User: An aspartate on one helix of the target, a DUF433 domain-containing protein from Chloroflexota, pairs with arginines from both a loop and the framework of this nanobody.

Target: MGASTMLGMPAAVDVPLRTEDGVIRVGRSRVTLDAVIADFHGGASPEEIARHYSALHVSDVYLVIGYYLRNQADIDAYIDAQERLAADARRRYEADHPNDPLRERLIAALAEKRNPGG

Starting nanobody: QVQLQESGGGLVQAGGSLRLSCAASERIPGVLAYGWFRQGPGKEREFAAAIMLVGGSTYYADSVKGRFTISRDNDKNTVYLQMNSLKPDDTAVYYCAAGEIINPLLLRRPEEYDYWGQGTQVTVSS

Predicted complex (target, then binder):
């Protein structure tokens, strides 16, 4: 009597996502939802994603991708918001460290990538 | 053009329950959270509950924890506030709000929400 009558399955499967300080991570790992979705958009299979991030179980990747596909607008909005937060944090750091030699070298390298022919 | 519409308010005796609904006429671009705020007679608007749309995390004011439950219809655009064990102090106009809020610490701040309903009156008699 303890077994479910339909395939023994529970009514719902929890999506393996947790939020810490506004950042959503997968399973018990430090891998972000953003990272998994970025790999997915780059054409990686869940198996390839699990190989890339050794802390992830492939079943969790499948669940996250399935959840994404059913909630694309919400998750895309979340990823866009995270990207804006990251850009703002970078701008504040650069404003507080204008003479950082590493910063100057990075800026120069990025300028060359934006104008490779020129 | 997006409108939030609250429903489900009314008069109820202390100890009773009500379920508020907040329906959006269409998906609101960029929204990451819904919140419920309330304003009692002669009081300032205060936070009651919020839900993050990605992952479904929920947050509550101390005054309502264990009695109120916020939830979202998985098929969308509707958020609920189940209010149990109501007290006269819960008498208020309840407002639904939506915003692009990613940091849970900001969910309690009304100024972070861009979309507001017109409110629904909840009156709890002793």
């Amino acid at each position: 009597m303890g077994a479910s009558t339909m395939l023994g399955m529970p009514a719902a499967v929890d999506v393996p996502l947790r939020t810490e300080d506004g950042v959503i991570r997968v399973g018990r790992s430090r891998v972000t939802l953003d990272a998994v979705i970025a790999d997915f958009h780059g054409g990686a299979s869940p198996e390839e994603i699990a190989r890339h991030y050794s802390a992830l179980h492939v079943s969790d990747v499948y669940l996250v991708i399935g959840y994404y596909l059913r909630n694309q607008a919400d998750i895309d909005a979340y990823i866009d918001a995270q990207e804006r937060l990251a850009a703002d944090a970078r701008r504040r750091y650069e404003a507080d460290h204008p003479n950082d030699p590493l910063r100057e070298r990075l800026i120069a390298a990025l300028a060359e990538k934006r104008n490779p022919g020129g | 053009q997006v409108q939030l519409q609250e429903s489900g308010g009314g008069l109820v005796q202390a100890g009773g329950s009500l379920r508020l609904s907040c329906a959006a006429s269409e998906r609101i671009p960029g929204v990451l959270a819904y919140g419920w705020f309330r304003q009692g007679p002669g009081k300032e608007r205060e936070f009651a509950a919020a839900i993050m749309l990605v992952g479904g995390s929920t947050y509550y004011a101390d005054s309502v924890k264990g009695r109120f439950t916020i939830s979202r219809d998985n098929d969308k655009n509707t958020v609920y506030l189940q209010m149990n064990s109501l007290k006269p102090d819960d008498t208020a106009v309840y407002y639904c709000a939506a915003g692009e809020i990613i940091n849970p610490l900001l969910l309690r701040r009304p100024e972070e929400y861009d979309y507001w309903g017109q409110g629904t009156q909840v009156t709890v008699s002793s």

How do the two fit together?

Reply: All structures and binding outcomes here are computed predictions, not measurements. Numbering runs sequentially along each chain, without an antibody scheme.

That aspartate, target D74, forms salt bridges with binder R27 in CDR1 and R72 in the framework. Nearby, binder L32, V54 and I102 cover a mostly helical surface, while binder E100 pairs with target R84.

User: What does I102L do?

Reply: In CDR3, I102 rests on target Y78, A81, Q82 and L85. The design ranks better and becomes the running best. Leucine keeps these contacts except L85, so its branching probably suits the helix better.

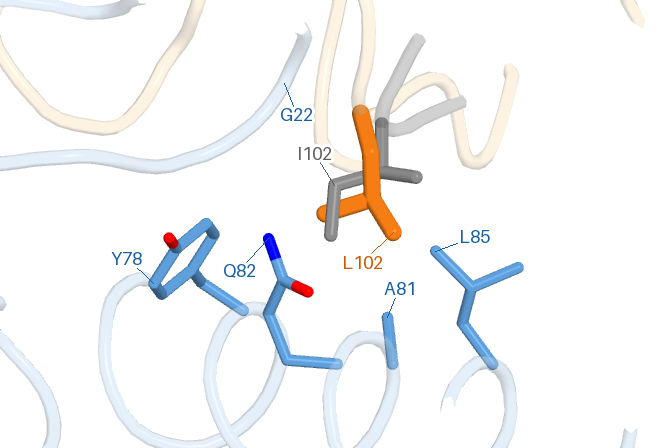
Binder mutation I102L, with the old side chain gray, the new one orange, and target Y78, A81, Q82 and L85 blue. Here and below, any dashes link polar atoms that lie close in one sampled model; the discussion ignores those that don't recur across predictions.

User: And L32F?

Reply: L32, in CDR1, lies against target A77 and Y78. This design is expected to be a far weaker binder, so leucine stays. No reliable binding arrangement emerges, perhaps because the ring is too bulky.

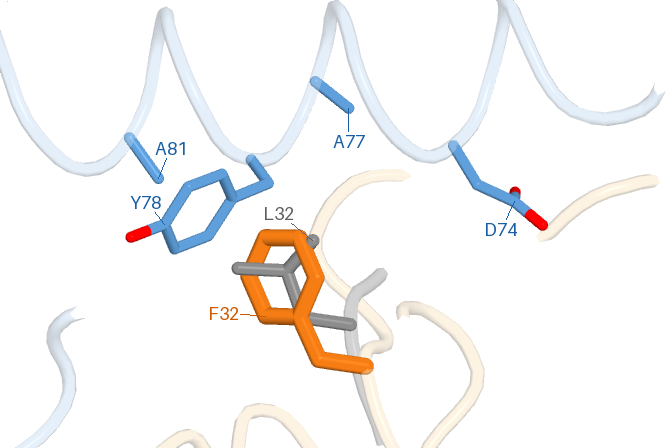
L32F beside target D74, A77, Y78 and A81.

User: How about S57D?

Reply: S57, in CDR2, has no lasting contact with the target. The ranking is essentially unchanged, and serine is kept. Aspartate only grazes target T19, apparently too little to matter.

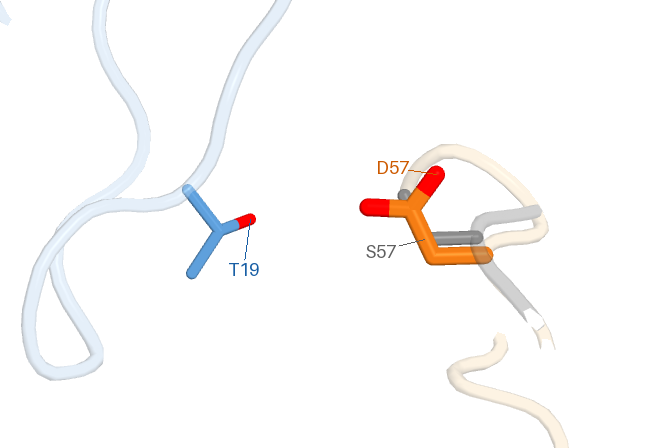
S57D near target T19.

User: What happens with G55L/N103D/R108P?

Reply: In CDR2, the backbone of G55 hydrogen-bonds to target Y67. In CDR3, N103 brushes target D21 and G22, and binder R108 has no stable partner. The design ranks far worse and is dropped. Its placement is uncertain, and no single mutation can be blamed.

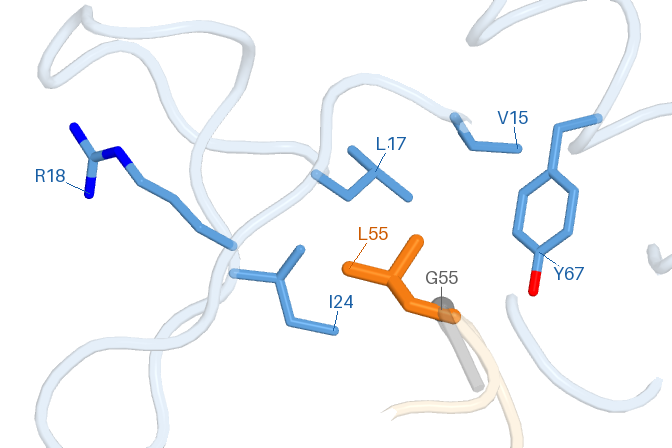
G55L overlaid on the earlier design's pose, near target L17, R18, I24 and Y67.

User: And L32I/L102F/N103S?

Reply: Both binder leucines touch target Y78 and its helical neighbors, while N103 skims the target's D21 loop. A much weaker binder is expected, so the running best stands. The nanobody finds no convincing position. Reshaping two packing residues may spoil the fit, but the effects are entangled.

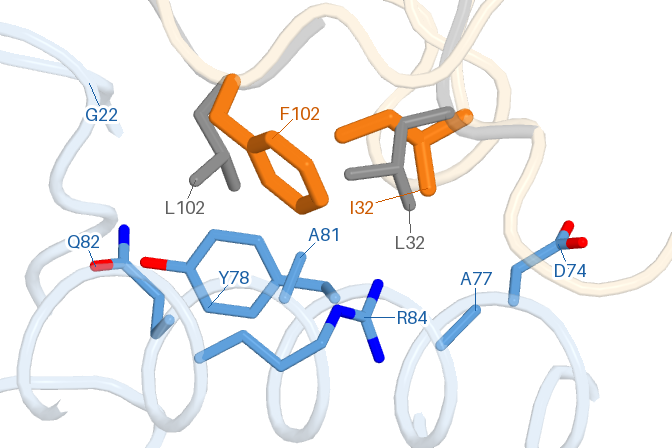
L102F and L32I overlaid on the earlier design's pose, near target A77, Y78, A81 and Q82.

User: What about L32Y?

Reply: This again replaces the leucine on target A77 and Y78. It ranks far worse and is discarded. As with phenylalanine, no dependable complex is predicted, suggesting there is no room for an aromatic ring.

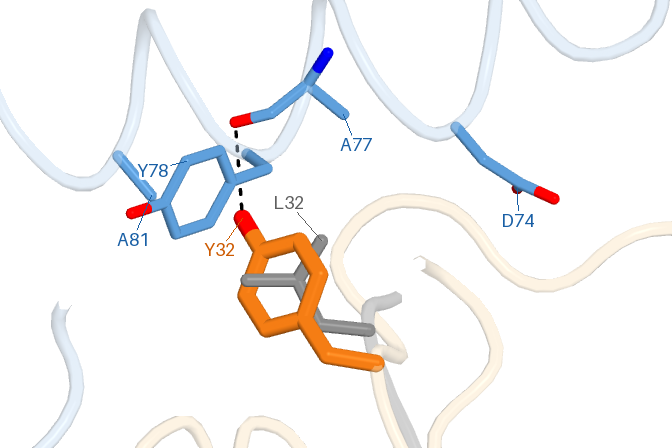
L32Y beside target D74, A77, Y78 and A81.

User: How does E100V fare?

Reply: E100, in CDR3, touches target A81 and forms a salt bridge with target R84. The design is expected to be a far weaker binder, so glutamate remains. The binding mode becomes unclear, plausibly because a short, uncharged valine cannot pair with arginine.

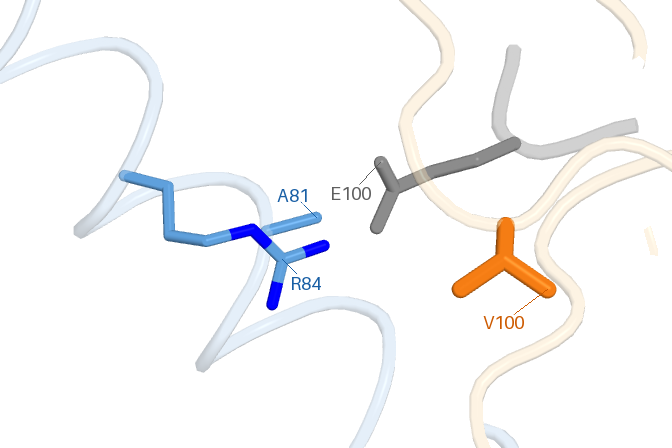
E100V with target A81 and R84.

User: And V54I?

Reply: V54, in CDR2, nestles against target I24, D74 and I75. The design ranks worse, and valine is retained. Isoleucine keeps those neighbors and adds target Y78, so the contacts alone don't explain the drop. Its extra carbon may crowd a snug site.

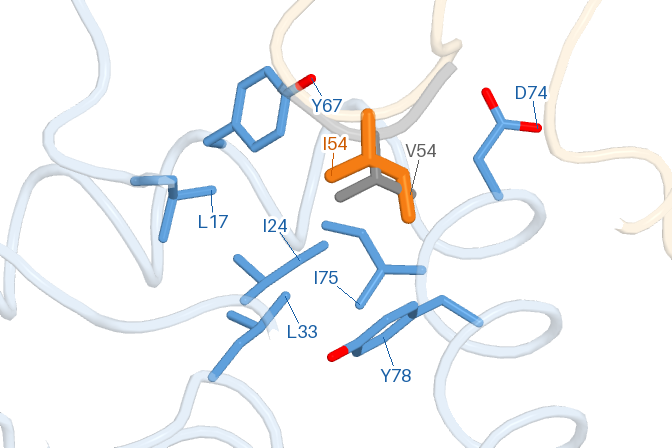
V54I among target I24, D74, I75 and Y78.

User: What comes of L32A/L102F/P104L?

Reply: The two leucines flank target Y78, and P104, in CDR3, rests on target T19. This combination ranks far worse and is set aside. With no trustworthy pose and three contact residues changed, the cause stays open.

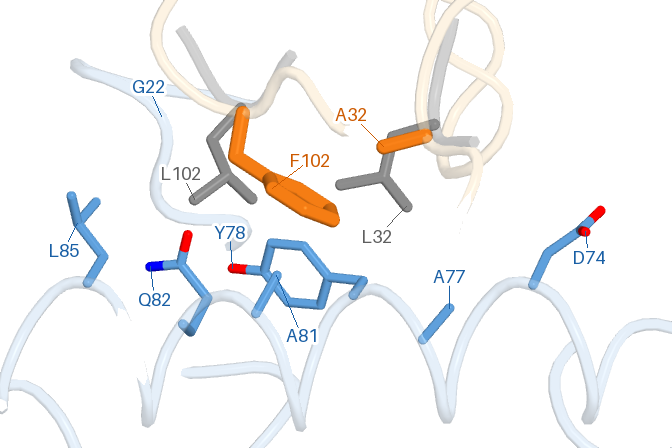
L102F and L32A near target A77, Y78, A81 and Q82.

User: What about P104S?

Reply: This removes the proline lying on T19, in a target strand. A weaker binder is expected, so proline stays. Serine makes no persistent contact; the proline ring probably supplies both packing and loop stiffness.

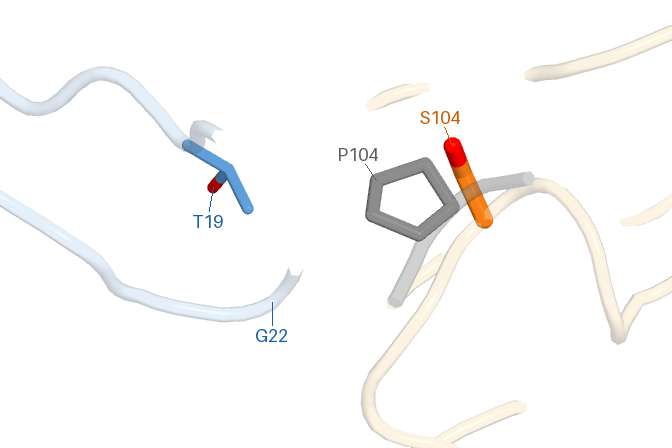
P104S near target T19 and G22.

User: And G55P?

Reply: G55 offers just its backbone hydrogen bond to target Y67. This design is expected to be a stronger binder and becomes the running best, carrying I102L/G55P. Proline trades that bond for packing against target L17, while binder framework residue K76 gains a hydrogen bond to target N71. Covering a nonpolar patch likely helps repay the lost bond.

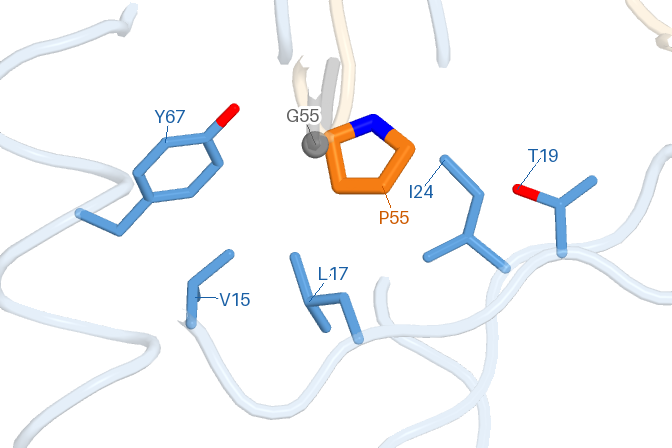
G55P near target L17, I24 and Y67.

User: What does V54G do?

Reply: V54 still sits against target I24, D74 and I75. The design ranks far worse and is not kept. No clear docking is predicted, probably because glycine leaves the nonpolar spot between strand and helix unfilled.

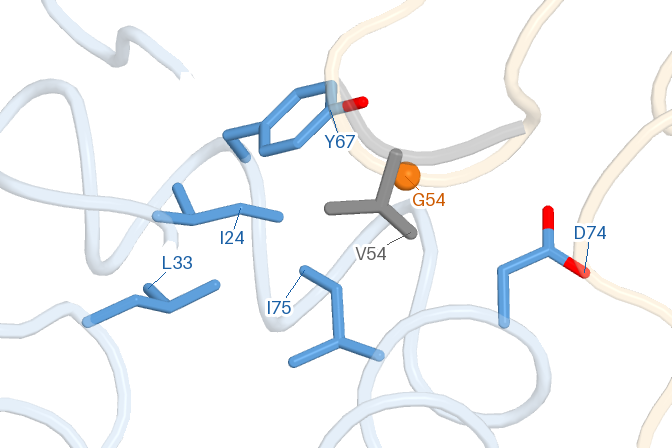
V54G overlaid on the earlier design's pose, near target I24, D74 and I75.

User: How about L53I/V54G/P55R?

Reply: In CDR2, L53 touches target D74, V54 occupies that same spot, and P55 covers target L17. A far weaker binder is expected, leaving the running best unchanged. The complex is poorly defined. V54G alone could account for that, so little is learned about the other mutations.

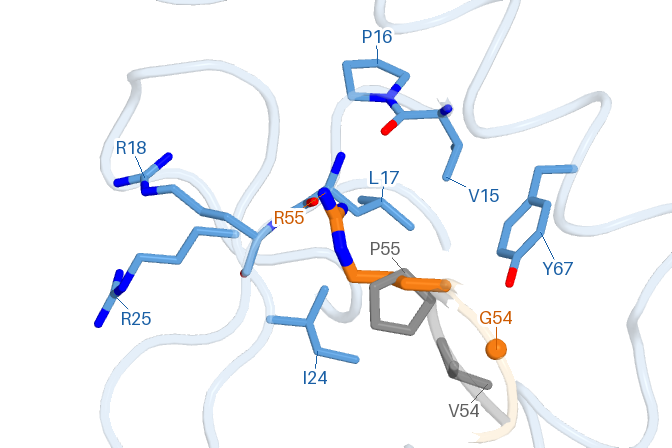
V54G and P55R overlaid on the earlier design's pose, near target L17, R18, I24 and Y67.

User: And L102K?

Reply: L102 lies across target Y78, A81 and Q82. The design ranks far worse, so leucine is kept. Lysine holds on to A81 alone, and its charge presumably suits this largely nonpolar surface poorly.

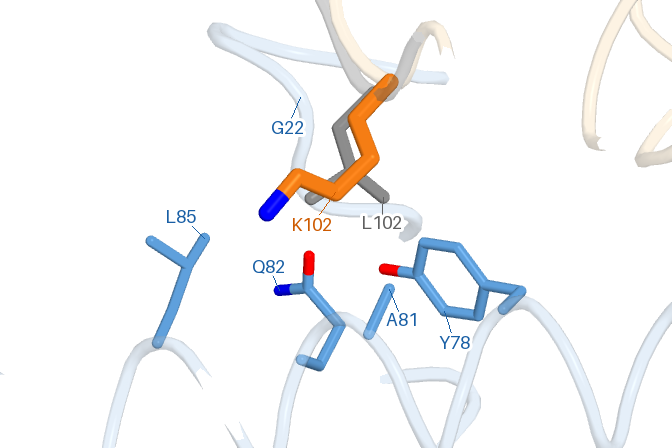
L102K beside target Y78, A81 and Q82.

User: What happens with V31P/P55L/L102I?

Reply: V31, in CDR1, has no regular target contact, P55 touches target L17, and L102 meets target Y78, A81 and Q82. The design ranks worse and is not carried forward.

P31 remains unengaged. Binder L55 reaches target L17, R18 and Y67, and binder V54 gains contact with target Y78 and a backbone hydrogen bond to Y67. However, I102 swaps target Y78 for G22, binder R27 loses its packing on target A73 and salt bridge to D74, and binder L53 also leaves D74. These losses may outweigh the gains, consistent with the earlier preference for leucine at 102.

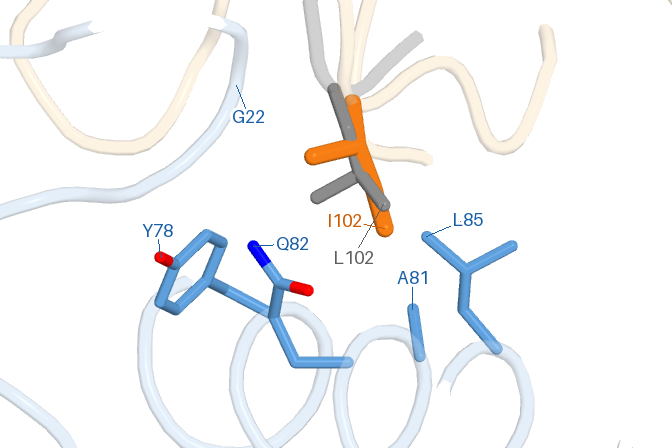
L102I with target G22, Y78, A81 and Q82.

User: And L32I/V54L/G56S?

Reply: L32 touches target A77 and Y78, V54 meets target I24, D74 and I75, and G56, in CDR2, grazes target Y67. This design is expected to be a much weaker binder and is dropped. It has no well-defined placement. Altered shapes at 32 and 54 are plausible causes, though none of these mutations is isolated.

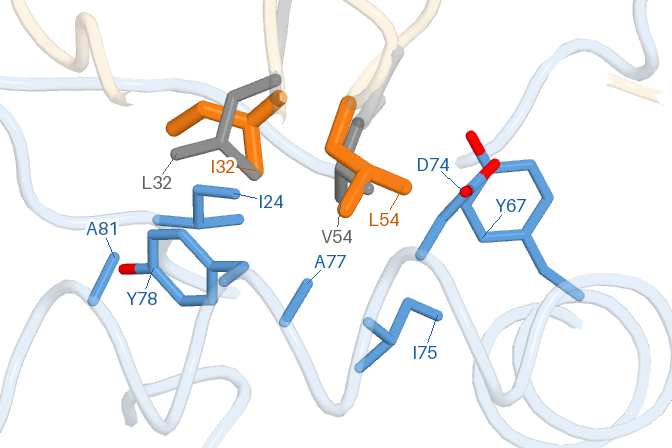
V54L and L32I near target I24, D74, I75, A77 and Y78.

User: What about P55L/L105S/R108P?

Reply: P55 rests on target L17, while binder L105 and R108, in CDR3, make no consistent contact. The design ranks better and becomes the running best.

L55 spreads over target L17, R18, I24 and Y67. Binder V54 gains packing on target Y78 and a backbone hydrogen bond to Y67, and binder N103 settles against target D21. S105 and P108 stay unengaged. Broader nonpolar coverage may help, as may a reshaped CDR3, but L55 and P108 also occur in designs that rank worse, so the credit belongs to the combination.

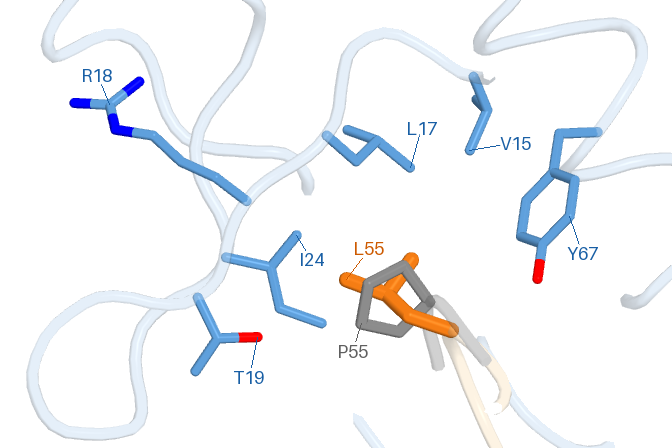
P55L among target L17, R18, I24 and Y67.

User: Which design is best overall?

Reply: That one, which differs from the start by G55L/I102L/L105S/R108P. It ranks far better than the start, with a confidently predicted interface.

Final nanobody: QVQLQESGGGLVQAGGSLRLSCAASERIPGVLAYGWFRQGPGKEREFAAAIMLVLGSTYYADSVKGRFTISRDNDKNTVYLQMNSLKPDDTAVYYCAAGEILNPSLLPRPEEYDYWGQGTQVTVSS

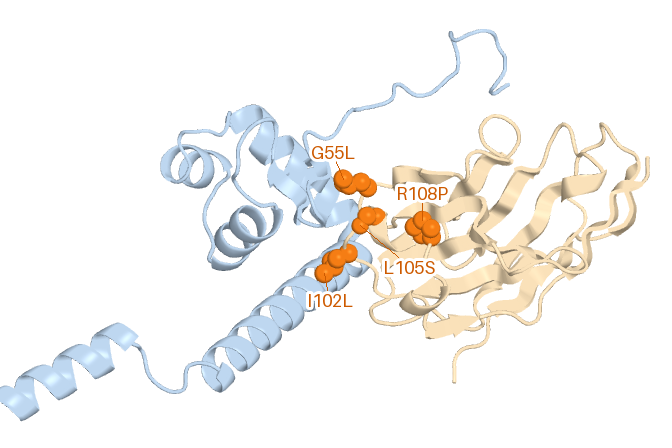
The final complex, with the target pale blue, the binder pale orange, and side chains that differ from the start as orange spheres.

User: What does this target want from a binder?

Reply: The predictions favor closely fitted aliphatic side chains: leucines at binder positions 32 and 102 around target Y78, and valine at 54 against target I24 and I75. At binder 55 they favor covering target L17, with proline or, alongside L105S/R108P, leucine. Binder P104 suits target T19, with N103 on the adjoining target loop.

Charged partners surround this core. The best design pairs binder E100 with target R84, and binder R27, R72 and K76 with target D74, although those three basic residues are never varied.

The predictions disfavor aromatic rings at binder 32, glycine or isoleucine at 54, valine at 100, lysine at 102 and serine at 104. Side-chain shape appears to matter more here than added bulk.